# Side-chain replacements in a nanobody designed against Alba

The target is the DNA/RNA-binding protein Alba from unclassified Candidatus Bathyarchaeota.

Target sequence: MTHPPPQTSRDFVVVGLKPVMNYVVACMTLFNAGIGQVMLRARGRHISKTVDTINMLRSVFLKDLVVDGIEIGTDKHMSPEGKELFVSTIEIRISNP

Starting nanobody, numbered sequentially along the chain: QWQLVESGGGLVQAGGSLRLSCTASGFTISDYSMGWYRQTAGNEREWVAFILPQGKTLYADSVKGRFTISRDNAKNTVYLQMNSLKPEDTAVYYCAALIPRTADLSWGQGTPVTVSS

All structures and outcomes here are computed predictions, and none has been checked by experiment.

## p.Leu98Phe

Leu98, in the binder's CDR3 loop, rests against Asn22, Val25 and Ala26 on a target helix. With phenylalanine there, the variant comes out far behind the starting design in the prediction. No reliable binding arrangement emerges, perhaps because the rigid ring is too large for the space.

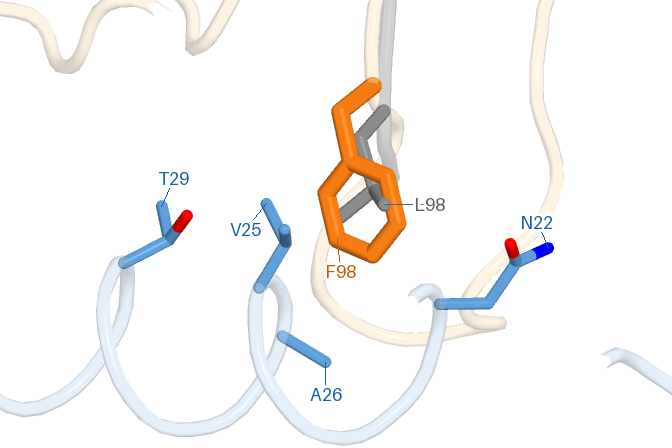
The p.Leu98Phe site, with the old side chain in gray, the new one in orange, and target Asn22, Val25, Ala26 and Thr29 in blue. Each close-up shows one of several predicted models, with close polar atoms joined by dashes; only those that persist from model to model count as bonds in the text.

## p.Asp31Thr

Asp31, in CDR1, has no lasting contact with the target. Its replacement by threonine leaves the prediction about level. Threonine finds no partner either, and the loss of some packing by binder Trp47, Pro53 and Leu105 has little apparent cost. The starting design stays.

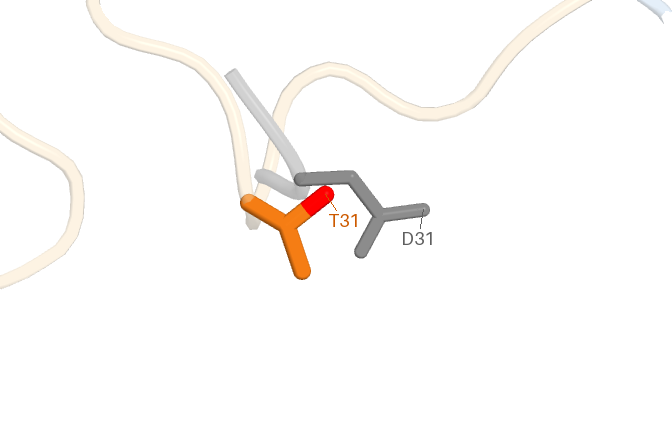
The p.Asp31Thr site, with no target residue close enough to draw.

## p.Gln54Arg

Gln54, in CDR2, lies against target Asn32 and hydrogen-bonds to it through its own backbone. The arginine variant is a better predicted binder and becomes the best design so far.

Arginine keeps both contacts and adds a hydrogen bond to the backbone of Asn32. Its long side chain, rich in donors, probably suits a carbonyl exposed near the helix end. Elsewhere, binder Arg101 gains a backbone-to-backbone bond with target Val14.

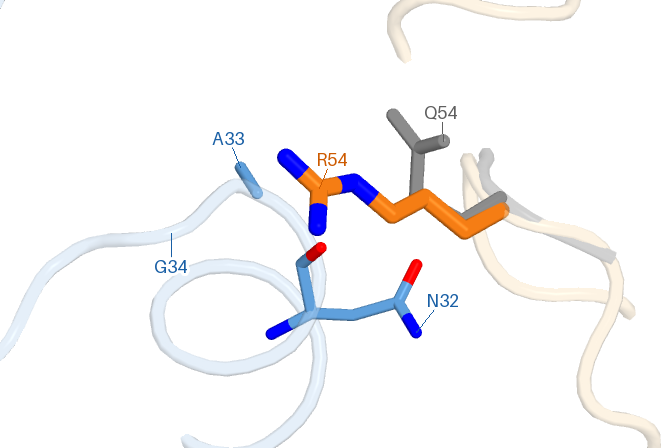
The p.Gln54Arg site beside target Asn32, Ala33 and Gly34.

## p.Gly26Phe

Gly26 of CDR1 makes no persistent target contact. The phenylalanine variant roughly ties with the best design so far and is not kept. The ring does not engage Alba, and the bond between binder Arg101 and target Val14 disappears, which suggests that this bond matters little.

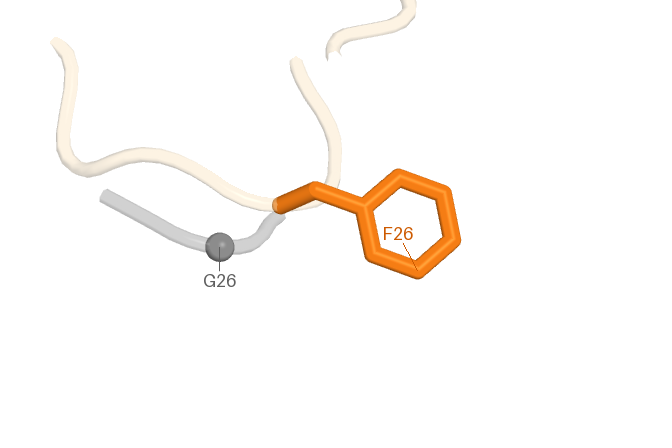
The p.Gly26Phe site, with no target residue within drawing range.

## p.Asp31Asn/p.Leu98Asn

Asparagine replaces both the binder's unengaged Asp31 and its Leu98, which contacts target Asn22, Val25 and Ala26. The result is a much poorer predicted binder.

Asn31 has no steady partner. Asn98 hydrogen-bonds to the backbone of Asn22 but packs only against Val25. A polar amide may be a poor exchange for leucine on this largely nonpolar patch, although the two replacements are not tested separately.

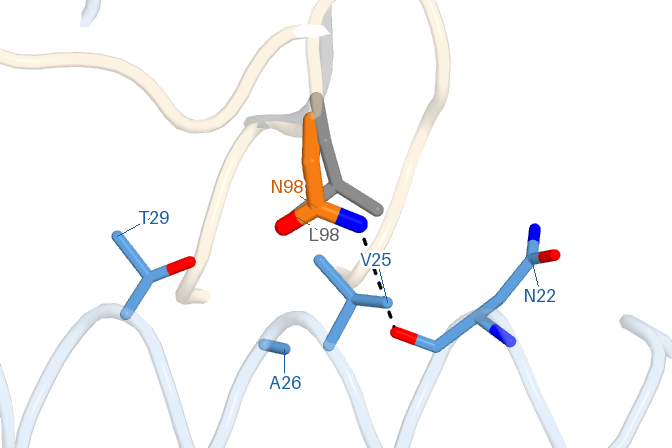
The p.Leu98Asn site with target Asn22, Val25, Ala26 and Thr29.

## p.Arg54Tyr

Binder Arg54 touches target Asn32 and hydrogen-bonds with its side chain and backbone. Tyrosine puts the variant far behind in the prediction. The ring still leans on Asn32, but the hydrogen bonds vanish and neighbouring Pro53 leaves target Thr29. Packing alone seems insufficient at this helix end.

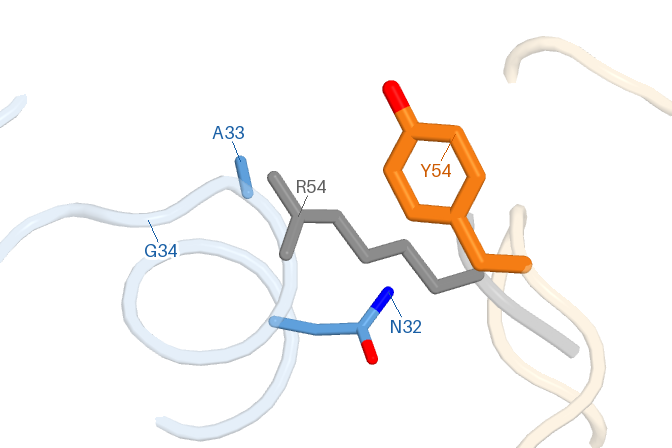
The p.Arg54Tyr site beside target Asn32, Ala33 and Gly34.

## p.Ala103Asp

Ala103, in CDR3, sits against target Asn22 and Tyr23, its backbone hydrogen-bonded to Asn22. Predicted binding is much poorer with aspartate.

The new residue merely grazes target Lys18. Binder Tyr37 gains contacts, but Ser33, Arg54 and Lys56 lose some. A carboxylate held so close to the backbone is probably hard to accommodate where the methyl group fitted.

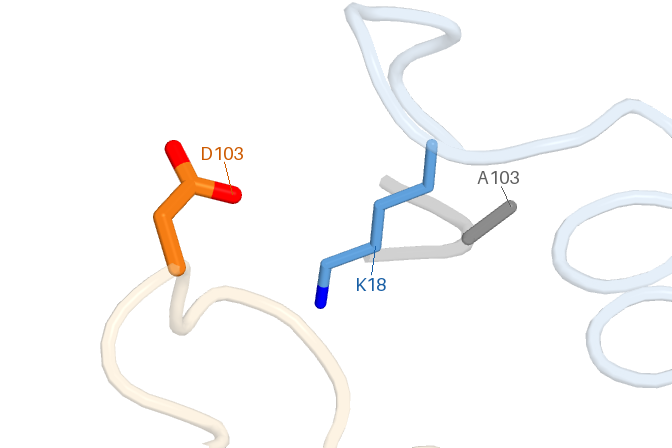
The p.Ala103Asp site near target Lys18, with the old binder laid onto the new pose.

## p.Asp31Arg/p.Ala103Glu

This variant reverses the charge of the binder's unengaged Asp31 and replaces Ala103, which lies on target Asn22 and Tyr23. It comes out ahead in the prediction, and both replacements are carried forward.

Glu103 keeps the backbone bond to Asn22, lies against target Tyr23 and Ala26, and forms a salt bridge with target Arg10. Being longer than aspartate, glutamate can plausibly pack while carrying its charge out to a partner. The binder also shifts: its Phe50 meets target Met21, while its Tyr37 and Leu98 release Asn22. Arg31 makes no steady contact, but its share of the gain cannot be separated out.

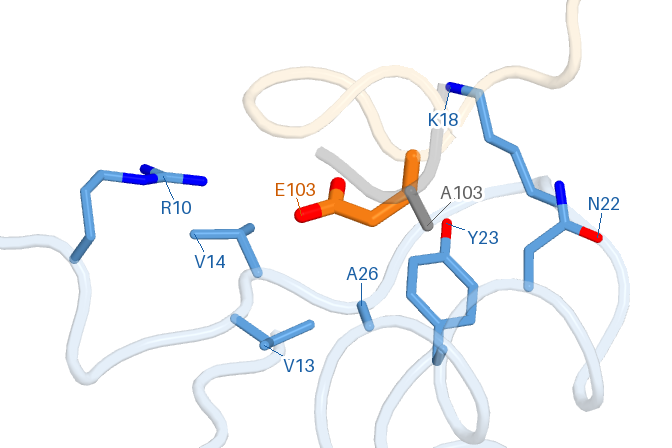
The p.Ala103Glu site among target residues including Arg10, Asn22, Tyr23 and Ala26.

## p.Ser33Arg

Ser33, in CDR1, hydrogen-bonds to target Thr29. Arginine makes a far poorer predicted binder, for which no dependable placement is found. A position this close to the helix probably lacks room for a long, charged side chain.

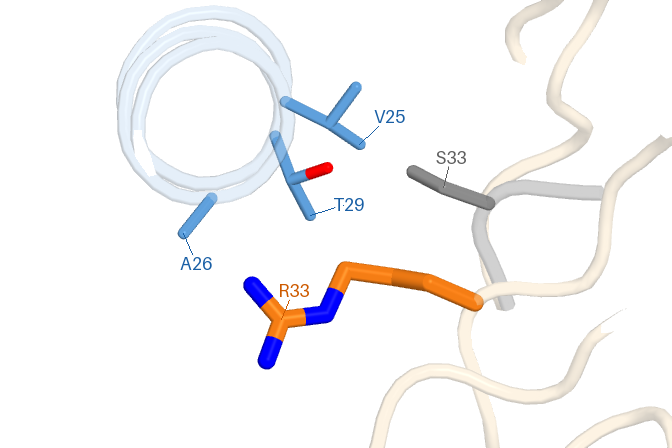
The p.Ser33Arg site facing target Val25, Ala26 and Thr29.

## p.Arg31Gln/p.Ser33Thr

Both replacements fall in CDR1, where Arg31 has no steady partner and Ser33 bonds to target Thr29. Together they come out behind in the prediction.

Gln31 remains unengaged. Thr33 preserves the hydrogen bond and reaches target Val25, but binder Pro53 loses contact with Thr29. The extra methyl group may disturb the local fit, though this pair alone cannot establish the cause.

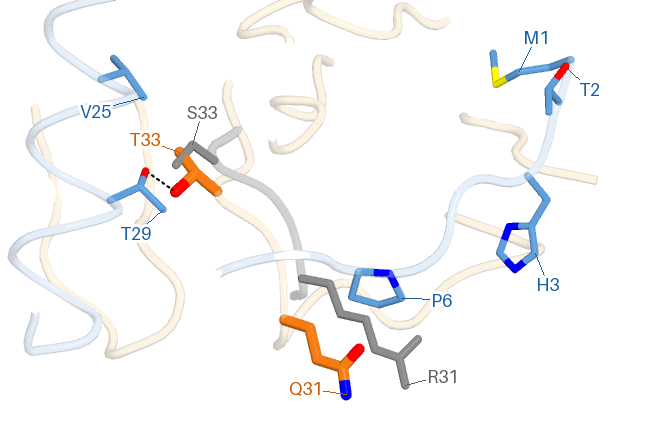
The p.Arg31Gln/p.Ser33Thr sites with target Met1, Thr2, His3, Pro6, Val25 and Thr29.

## p.Leu52Met/p.Leu98Phe

Leu52 of CDR2 contacts target Met28 and Asn32, while Leu98 of CDR3 covers target Val25 and Ala26. Replacing both leaves the variant far behind in the prediction.

Phe98 touches Asn22, Val25 and Ala26 on the helix, but Met52 retains only Met28. The binder moves and loses hydrogen bonds from its Ser33 and Arg54. Since Phe98 also fares badly alone, crowding by the ring is a likely contributor.

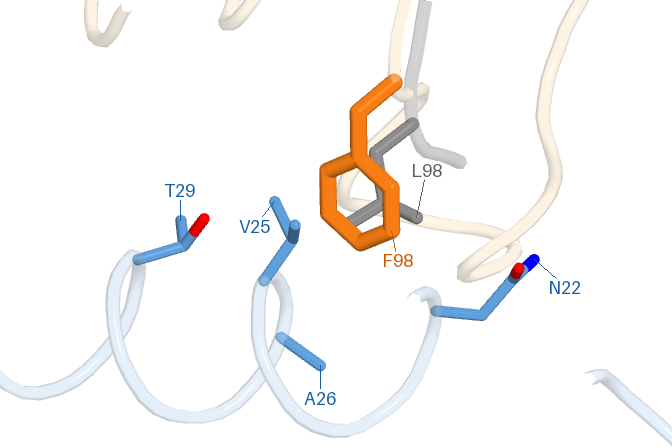
The p.Leu98Phe site against target Asn22, Val25, Ala26 and Thr29.

## p.Arg54Tyr/p.Arg101Glu

Binder Arg54 touches and hydrogen-bonds to target Asn32, and Arg101 of CDR3 lies against the like-charged target Arg10. The double replacement gives a much poorer predicted binder.

Glu101 removes the charge conflict and bonds to Arg10 through its backbone, but Tyr54 only brushes target Asn32 and Ala33. Tyrosine's earlier result suggests that it could mask any benefit from Glu101.

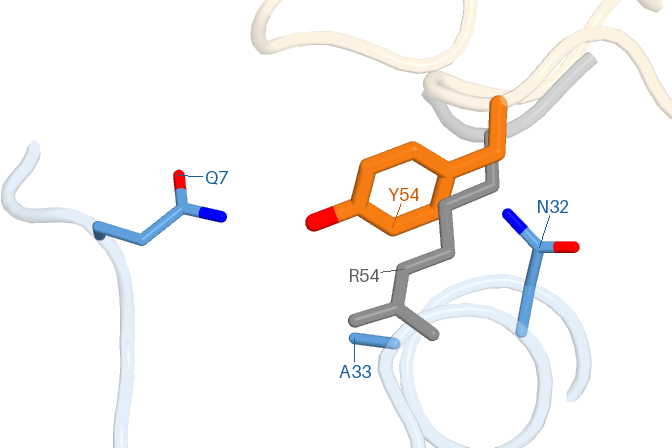
The p.Arg54Tyr site with target Gln7, Asn32 and Ala33.

## p.Ser33Thr

Binder Ser33, the hydrogen-bond partner of target Thr29, now becomes threonine on its own. The prediction places this variant far behind. The bond survives, yet binder Pro53 again parts from Thr29, supporting the inference that even a small branch disturbs the fit.

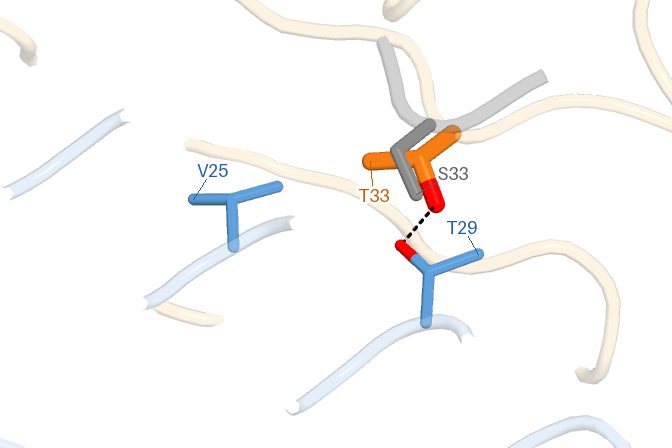
The p.Ser33Thr site beside target Val25 and Thr29.

## p.Asp104Gly

Asp104, in CDR3, lies along target Lys18 and forms a salt bridge with it. With glycine, predicted binding is far poorer, and the complex cannot be modelled with confidence. Losing the charge pair and loosening the loop could both contribute.

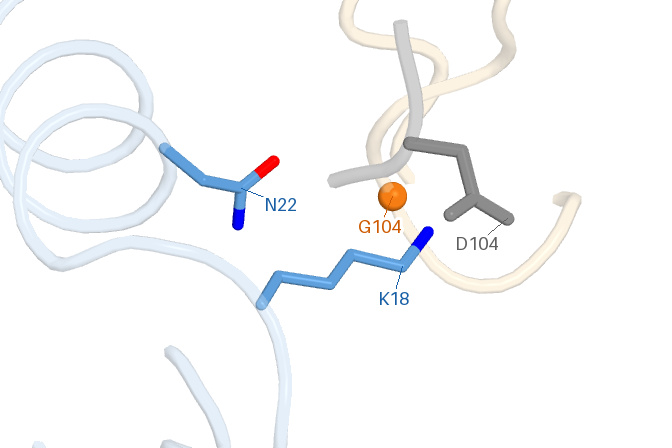
The p.Asp104Gly site near target Lys18 and Asn22.

## p.Pro100Leu

Pro100 of CDR3 contacts target Thr29 and Leu30 in the starting design, but only skims target Arg10 in the best design so far. The leucine variant comes out ahead in the prediction and is kept.

Leu100 settles against target Ala26, Thr29 and Leu30, probably burying nonpolar surface that proline leaves open, while binder Glu103 gives up Ala26. CDR1 also engages the target's N-terminal segment: the Arg31 backbone bonds to target Gln7, and binder Tyr32 touches Gln7 and bonds to the backbone of target Pro5.

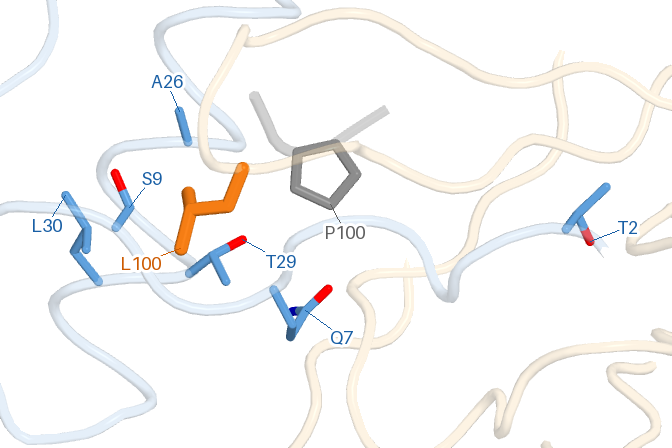
The p.Pro100Leu site among target residues including Gln7, Ala26, Thr29 and Leu30.

## p.Lys56Leu

Lys56, in CDR2, rests on target Met28. Leucine leaves the prediction essentially unchanged and is not adopted. It makes only glancing contact with target Met28 and Asn32, while binder Ile99 picks up target Pro5. The lysine's charge appears dispensable.

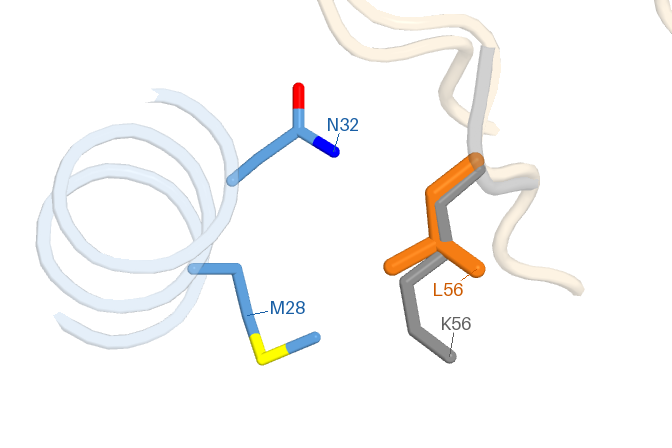
The p.Lys56Leu site beside target Met28 and Asn32.

## p.Thr102Ile

Thr102, in CDR3, hydrogen-bonds through its backbone to target Lys18. Isoleucine yields a much poorer predicted binder.

Ile102 scarcely reaches Lys18. Framework Tyr37 and Trp107 gain contact with target Pro19, but binder Arg31 and Arg54 lose backbone bonds and Leu100 leaves target Leu30. Threonine may support a loop shape that isoleucine does not, though the contacts leave the cause open.

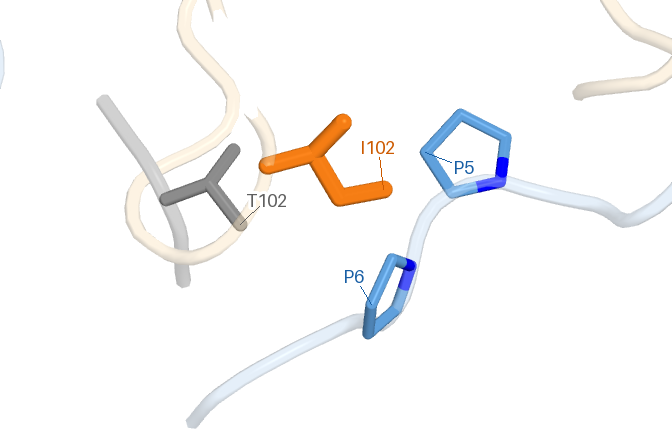
The p.Thr102Ile site with target Pro5 and Pro6.

## The resulting design and what Alba asks of a binder

The best design overall carries p.Asp31Arg/p.Gln54Arg/p.Pro100Leu/p.Ala103Glu. It is a far better predicted binder than the starting nanobody, and its interface is modelled with confidence.

Final sequence: QWQLVESGGGLVQAGGSLRLSCTASGFTISRYSMGWYRQTAGNEREWVAFILPRGKTLYADSVKGRFTISRDNAKNTVYLQMNSLKPEDTAVYYCAALILRTEDLSWGQGTPVTVSS

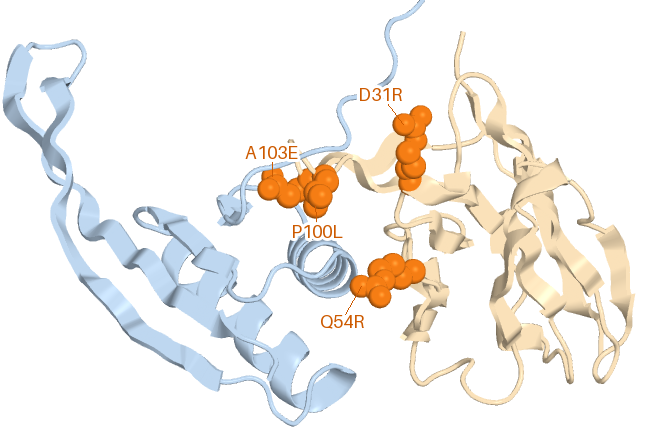
The final complex, with the target in pale blue, the binder in pale orange, and side chains that differ from the start as orange spheres.

The predictions favor well-fitted nonpolar cover along the target helix from Met21 to Ala33. Leucine suits binder positions 98 and 100. Binder Trp47, Phe50, Leu52, Pro53 and Leu58 extend this surface, although none is varied alone.

Around it, they favor polar groups of suitable reach on the binder: a small Ser33 for target Thr29, a long donor such as Arg54 for target Asn32, and Thr102 and acidic Asp104 for target Lys18. Glu103 is favored together with Arg31. In the final model it packs against target Val13 and Tyr23 without the earlier salt bridge, so its value may lie as much in shape as in charge.

The predictions disfavor phenylalanine, and possibly a polar amide, at binder position 98, as well as added bulk at 33, tyrosine at 54, isoleucine at 102, aspartate at 103 and glycine at 104.